# Substitutions in a minibinder against a SecDF head subdomain protein

The target, from an Amycolatopsis SecDF P1 head subdomain domain-containing protein: MRWLALVVAVLLAACSTEVPGTPAPKPALAAASPLELRFVVEAEGNVLKDKAGVSYRVGPVVLVLAEFTKASVGYAPASGHHVRLELPDDEAAKFARFTMENVGKQVAMVVAGKIAFAPVIERPVSGGVIQLDGEFTAVQAQEIVDAIKGGS

The starting binder, 73 residues long: MEIYGIRDDGYYFVKVRFPRRRPRRIVGPFADIKDEEEFLEFAEYLARRYAEDDEELKVYIEEDGEVRRVELR

Predicted structure:
Amino acid sequence: MRWLALVVAVLLAACSTEVPGTPAPKPALAAASPLELRFVVEAEGNVLKDKAGVSYRVGPVVLVLAEFTKASVGYAPASGHHVRLELPDDEAAKFARFTMENVGKQVAMVVAGKIAFAPVIERPVSGGVIQLDGEFTAVQAQEIVDAIKGGS
Amino acid sequence: MEIYGIRDDGYYFVKVRFPRRRPRRIVGPFADIKDEEEFLEFAEYLARRYAEDDEELKVYIEEDGEVRRVELR
Repeated sequence: MRWLALVVAVLLAACSTEVPGTPAPKPALAAASPLELRFVVEAEGNVLKDKAGVSYRVGPVVLVLAEFTKASVGYAPASGHHVRLELPDDEAAKFARFTMENVGKQVAMVVAGKIAFAPVIERPVSGGVIQLDGEFTAVQAQEIVDAIKGGS
Repeated sequence: MEIYGIRDDGYYFVKVRFPRRRPRRIVGPFADIKDEEEFLEFAEYLARRYAEDDEELKVYIEEDGEVRRVELR
């Protein structure tokens, strides 16, 4: 009856809640410093600076992304260092909706009180990946990742 | 004006650089472009919106650490 015991073990494994063809959700980490989105405005609002000391006038926080499945420094030979953020499904849906509703607007992406960069939204972003591309040095990119993760 | 399609994890991340001027706006990056044809269509849109008449346009695809120049239609 050894092969019957193997069949029973396989049936018990088949009672797991796994769904074939669907990737398992990645564990999300609560950010120590969340990513805050503020519209760049021409009048009224606070002044914040980016890592290069460039000043932007910004409105109130309009979206907070507080959970990430990944935050890392990336490098591309043609463009240099960036910060890659991957979002869990719920945060990805929030960001996709936000970008769809705000095409044409400039948004400052703020980490720990400093602007990482301030892109114009030219199309919706539905893939759940954000690259912060502020022409960083390796050290500046790592500081942003450390702020998000709460390390160092 | 330089436009980069950086292929990573099955998608293109699109960046724009302005080597002759300080950008007043930063465009991208976007992570929902799934193939080269879609990237080239978006790059054409960005060029029409942002390139100045006397500005050279260069478009690149980076994949696996290698960069190649591509032409817009």

At the site, a binder loop lies along target Phe117, Val120 and Val129. The binder's helix meets target Glu122 and Arg123, while its strands reach target Ala78, Arg84, Gln131 and Asp133.

All structures are computed, and every outcome comes from comparing predicted interfaces rather than from measurement.

## Round 1: Ala31Ile

Problem: How does Ala31Ile look for binding?

Solution: Unremarkable, with predicted binding about unchanged. This binder loop position trades packing on target Val129 for Arg123, which binder Ile33 stops touching. The starting design remains the running best.

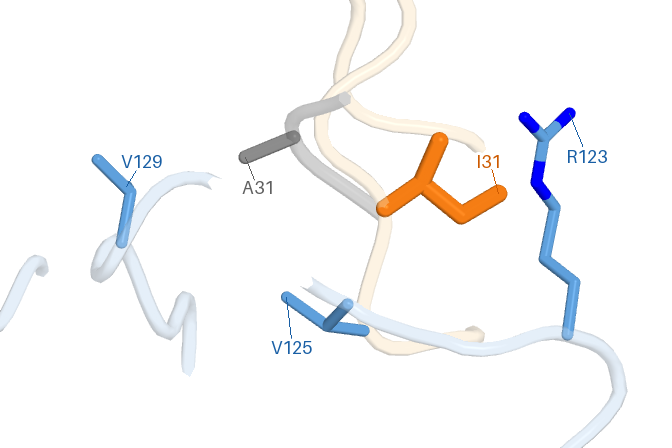
Ala31Ile, with the old side chain gray, the new one orange, and target Arg123, Val125 and Val129 blue. The close-ups each come from a single predicted structure, whose polar contacts are dashed; the discussion ignores those that don't recur across predictions.

## Round 2: Arg22Tyr

Problem: Should Arg22Tyr be avoided?

Solution: Not necessarily; it is predicted to be neutral. The loop arginine only grazes target Val54, and tyrosine finds no lasting partner, so little appears to be at stake. It is not kept.

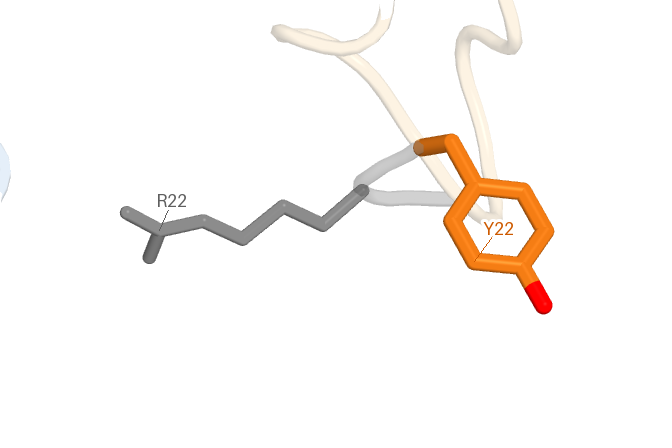
Arg22Tyr, with the old binder overlaid on the new pose and no target residue close enough to draw.

## Round 3: Arg24Leu/Asp32His

Problem: Does Arg24Leu/Asp32His hurt or help binding?

Solution: Neither, in the model. The pose shifts, and binder Leu24 gains packing on target Asp133 and Gly134. Meanwhile target Arg123 loses its salt bridge with binder Asp32 and its contact with binder Ile33. Gains and losses may cancel, and the running best stands.

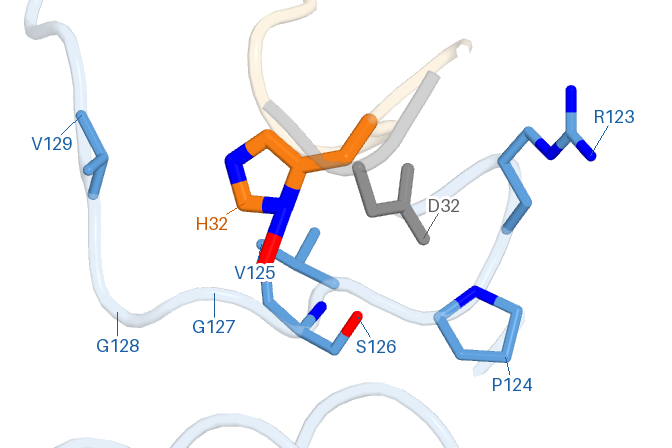
Asp32His beside the target stretch from Arg123 to Val129.

## Round 4: Ile26Asn/Ala31Tyr

Problem: Would Ile26Asn/Ala31Tyr make a stronger or weaker binder?

Solution: Stronger, by prediction. Binder Asn26 retains the contact with target Phe117 and the backbone hydrogen bond to Val120, and adds Ala118. The larger binder Tyr31 spans target Val129 and Gln131, and binder Lys15 gains a salt bridge to target Glu135. Either loop substitution could be responsible, and both carry forward.

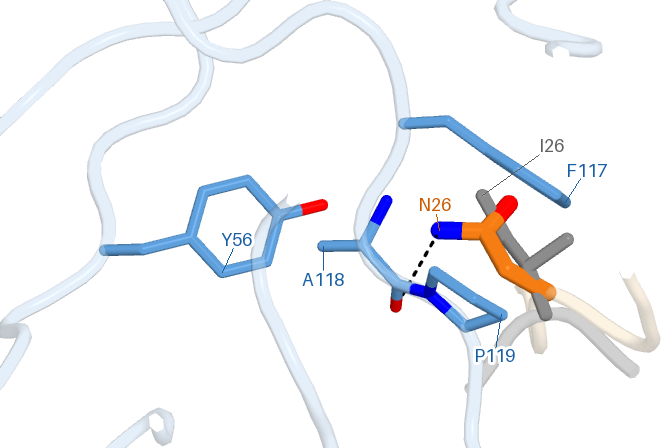
Ile26Asn with target Tyr56, Phe117, Ala118 and Pro119.

## Round 5: Asn26Ala/Glu55Asp

Problem: Is Asn26Ala/Glu55Asp a good or bad idea for binding?

Solution: A bad idea; predicted binding drops. Binder Ala26 loses the packing on target Phe117 and the backbone bond to Val120. Binder position 55 has no stable contact either way, making Asn26Ala the likelier cause. Both are discarded.

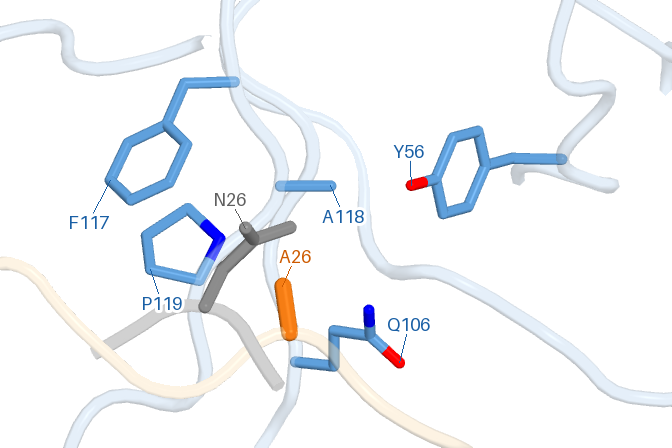
Asn26Ala with target Gln106, Phe117, Ala118 and Pro119.

## Round 6: Pro29Ser/Lys34Arg

Problem: Following Pro29Ser/Lys34Arg, how does the binder compare with the running best?

Solution: It is predicted to bind better, and both substitutions stay. The contacts do not explain why. Binder Ser29 gives up proline's packing on target Pro119 for glancing contacts, position 34 stays unengaged, and binder Asn26 loses its backbone bond to target Val120. Removing proline's ring may let the loop settle more easily.

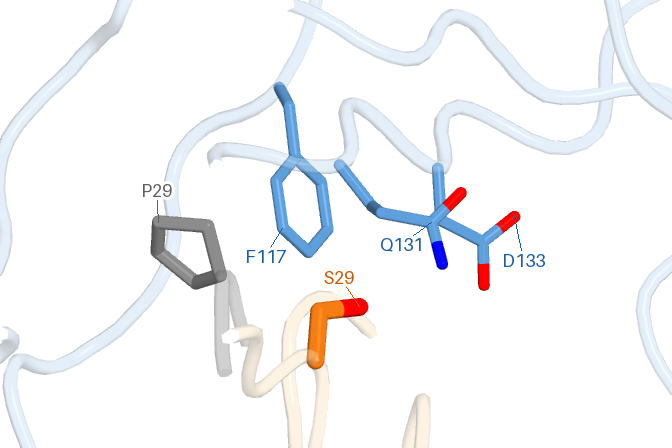
Pro29Ser near target Phe117, Gln131 and Asp133, with the old binder overlaid on the new pose.

## Round 7: Asp32Asn

Problem: How does Asp32Asn look for binding?

Solution: Poor; modelled binding deteriorates. In the running best, binder Asp32 rests against target Val125 and hydrogen bonds to both the backbone and side chain of Ser126. Asparagine keeps only the backbone bond, perhaps because a neutral amide is a weaker acceptor than a carboxylate. Aspartate stays.

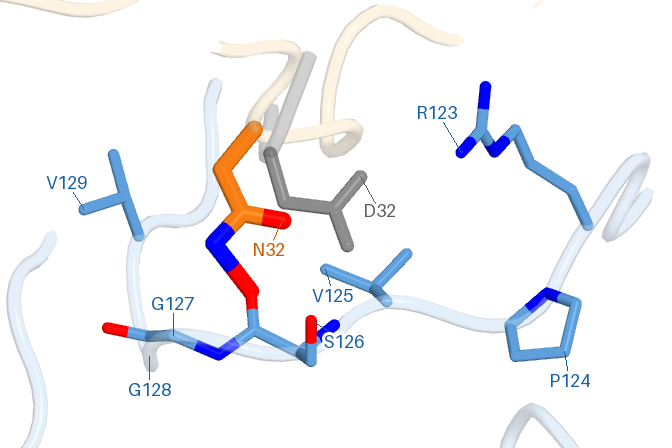
Asp32Asn with target Arg123, Val125 and Ser126.

## Round 8: Pro23Glu/Phe30Gly

Problem: Should Pro23Glu/Phe30Gly be avoided?

Solution: Yes, predicted binding drops. Neither loop position holds the target firmly before or after, but the pose shifts, and binder Phe13 trades target Ser79 and Asp133 for Val129. The harm seems indirect, and the pair is dropped.

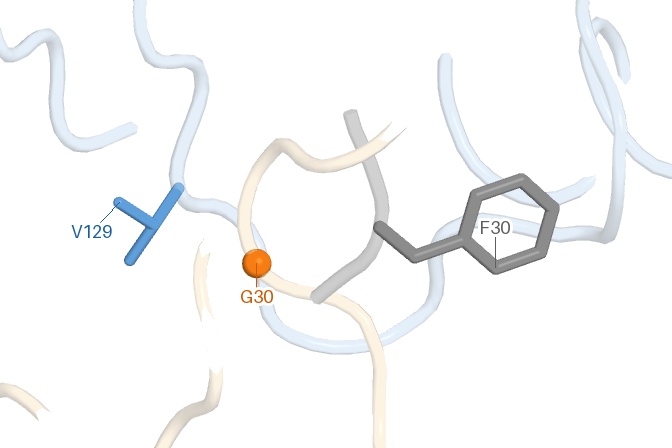
Phe30Gly near target Val129, with the old binder overlaid on the new pose.

## Round 9: Asp8Glu/Gly28Leu

Problem: Does Asp8Glu/Gly28Leu hurt or help binding?

Solution: It hurts, in the prediction. On the binder's first strand, Glu8 keeps the salt bridge to target Arg84 but loses a backbone hydrogen bond to it. In the loop, binder Leu28 merely brushes target Phe117, Val120 and Glu122, while binder Asn26 loses hydrogen bonds to target Tyr56 and Ala118. The running best stands.

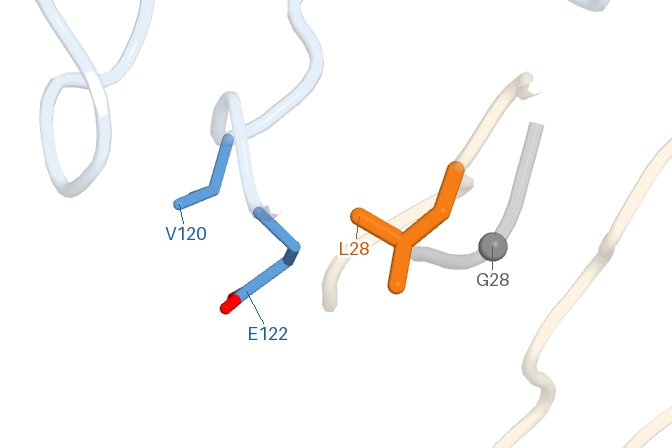
Gly28Leu with target Val120 and Glu122.

## Round 10: Gly28Leu/Arg49Lys

Problem: Would Gly28Leu/Arg49Lys make a stronger or weaker binder?

Solution: Weaker, as modelled. Binder Leu28 leans on target Phe117, and Lys49 in the binder's helix preserves the salt bridge to target Glu122. However, the binder's strands lose contacts with target Ser79 and Arg84, which may outweigh the new packing. The pair is set aside.

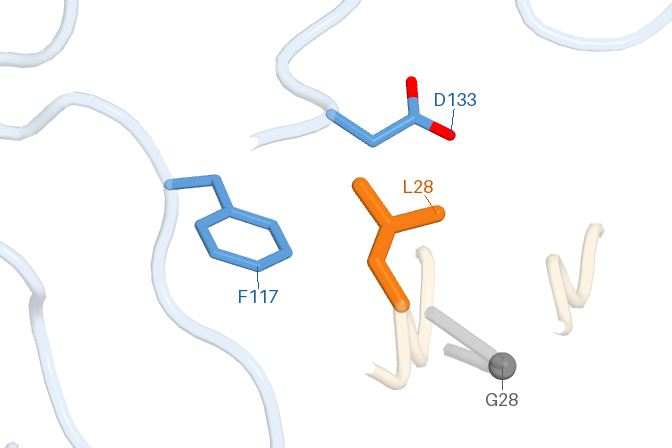
Gly28Leu with target Phe117 and Asp133.

## Round 11: Gly28Leu/Phe30Gly/Arg49Lys

Problem: Is Gly28Leu/Phe30Gly/Arg49Lys a good or bad idea?

Solution: A good idea; predicted affinity rises, and all three carry forward. The pose shifts, and binder Leu28 nestles among target Phe95, Thr99, Pro119, Ile121 and Val125, a largely nonpolar pocket suited to leucine. Its backbone also bonds to target Val120, while binder Lys49 still pairs with target Glu122.

Only Phe30Gly separates this design from round 10, yet it fares poorly alongside Pro23Glu in round 8. The substitutions therefore seem to cooperate: removing the ring probably gives the loop the room or flexibility to seat leucine.

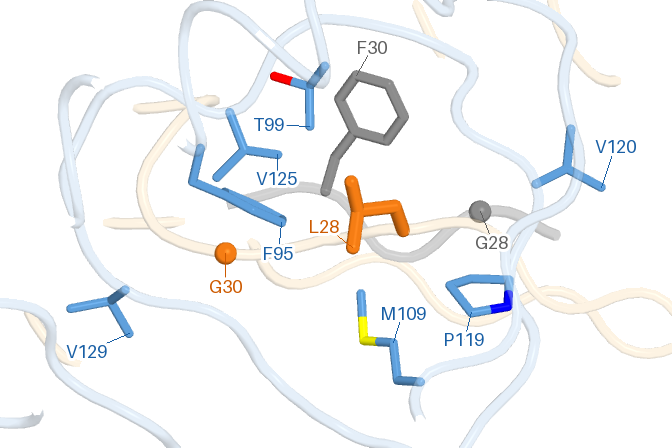
Phe30Gly and Gly28Leu with target Phe95, Thr99, Pro119 and Val125, the old binder overlaid on the new pose.

## Round 12: Tyr4Phe/Leu28Ile

Problem: Following Tyr4Phe/Leu28Ile, how does the binder compare with the running best?

Solution: It is expected to bind worse. Binder Ile28 gains target Met109 but loses Phe95 and Thr99, suggesting that branching nearer the backbone fits the pocket less well. Binder Phe4 keeps target Ala78 and adds Ser79, though it may share the blame. Neither is kept.

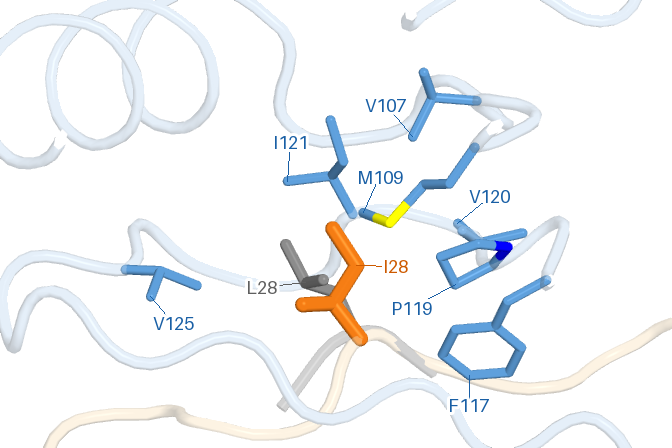
Leu28Ile with target Met109, Pro119, Ile121 and Val125.

## Round 13: Phe13Tyr/Lys15Tyr

Problem: How does Phe13Tyr/Lys15Tyr look for binding?

Solution: Very poor; computed binding deteriorates sharply. Both tyrosines, on the binder's second strand, form hydrogen bonds, but lysine's salt bridges to target Asp133 and Glu135 vanish, as does phenylalanine's packing on target Arg84. Binder Ile6 and Arg17 also lose target Ala78. Lost charge and added bulk may both matter, and the pair is rejected.

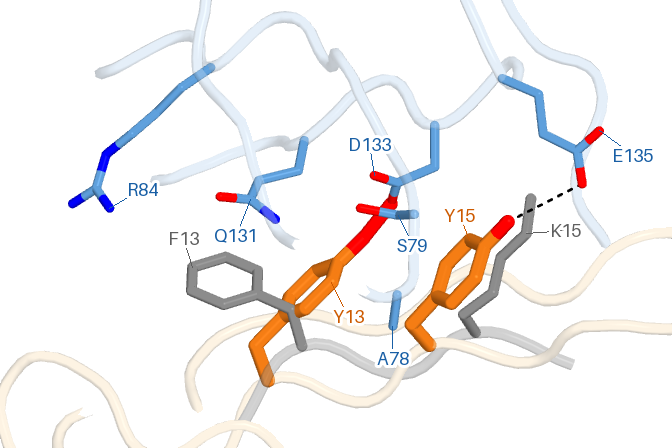
Lys15Tyr and Phe13Tyr with target Arg84, Gln131, Asp133 and Glu135.

## Round 14: Asp8Glu

Problem: Should Asp8Glu on its own be avoided?

Solution: Yes, predicted binding falls. The salt bridge to target Arg84 survives, but binder Ile6 leaves target Ala78 and binder Lys15 loses its bridge to target Asp133. The longer side chain may nudge the sheet, and could contribute to the result of round 9. Aspartate stays.

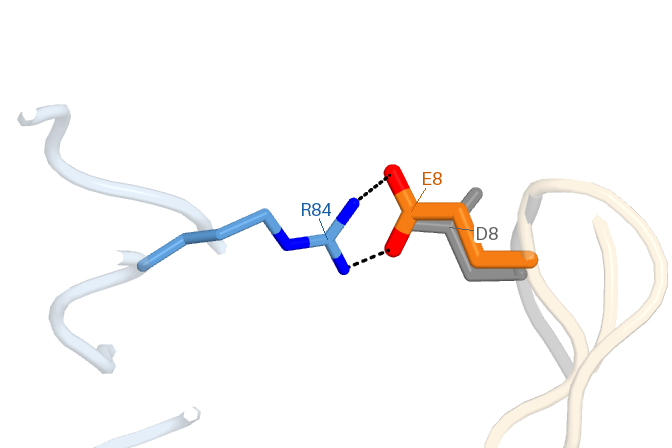
Asp8Glu with target Arg84.

## Round 15: Leu28Phe

Problem: Does Leu28Phe hurt or help binding?

Solution: It hurts greatly, in the model. Binder Phe28 only skims target Phe117, Pro119 and Val120, losing both the pocket packing and the backbone bond. Binder Ser29 also loses its backbone bond to target Gln131. The rigid ring is probably too large for the pocket, so leucine stays.

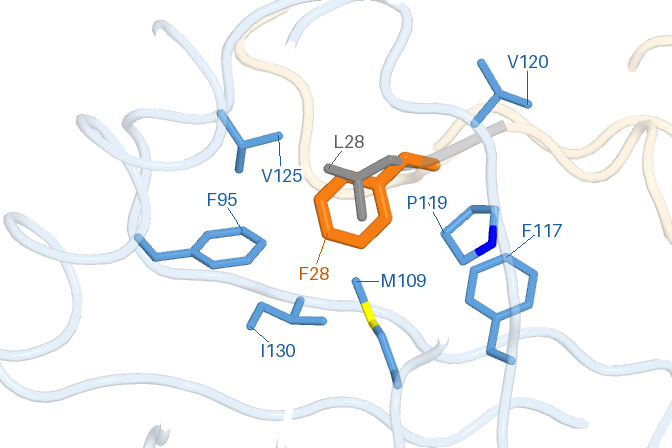
Leu28Phe with target Phe95, Phe117, Pro119 and Val120.

## Round 16: Arg25Val

Problem: Would Arg25Val make a stronger or weaker binder?

Solution: Stronger, by prediction, and it is kept. The contacts offer no explanation: neither loop residue touches the target consistently, and binder Lys15 even loses its salt bridge to target Asp133. Valine might favor an extended backbone here.

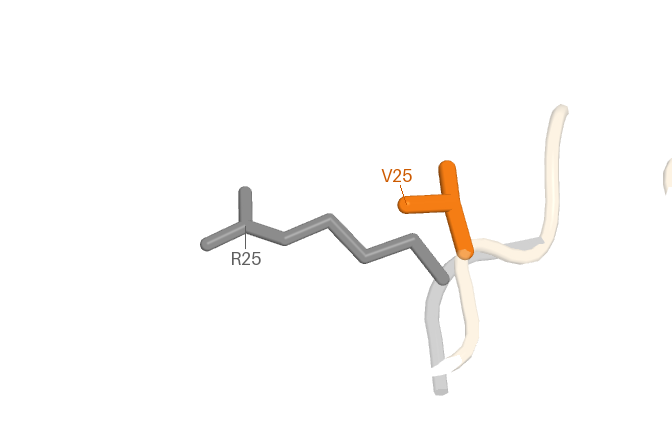
Arg25Val, with no target residue close enough to draw.

## The final design

The overall best carries Arg25Val/Ile26Asn/Gly28Leu/Pro29Ser/Phe30Gly/Ala31Tyr/Lys34Arg/Arg49Lys and is predicted to bind far better than the start, with a confidently modelled interface.

Its sequence: MEIYGIRDDGYYFVKVRFPRRRPRVNVLSGYDIRDEEEFLEFAEYLARKYAEDDEELKVYIEEDGEVRRVELR

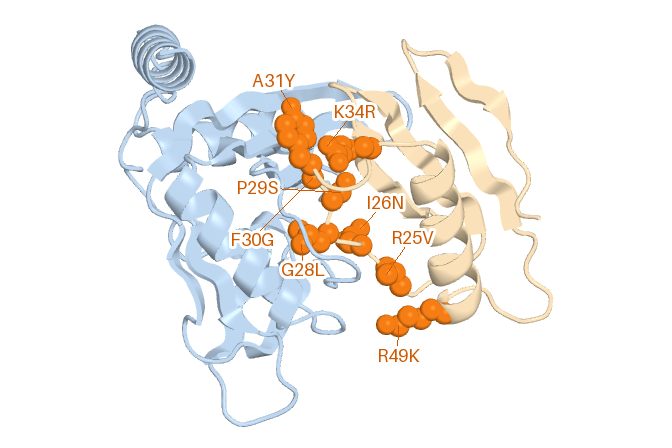
The final complex, with the target pale blue, the binder pale orange and the changed side chains as orange spheres.

## What this target wants

The predictions favor a binder loop whose backbone pairs with target Val120, Gly127, Val129 and Gln131. Binder Leu28 anchors it in the nonpolar pocket when accompanied by Gly30, with Asn26 and Tyr31 packing on either side.

Around that loop, they favor complementary charges: binder Asp8 and Asp9 for target Arg84, binder Asp32 and Glu38 for target Arg123, and binder Lys49, supported by Tyr45 and Tyr50, for target Glu122.

They disfavor phenylalanine at binder position 28, the longer acid at 8 and asparagine at 32. Isoleucine at 28, alanine at 26 and tyrosines at 13 and 15 also look unfavorable, although each is seen only as part of a pair.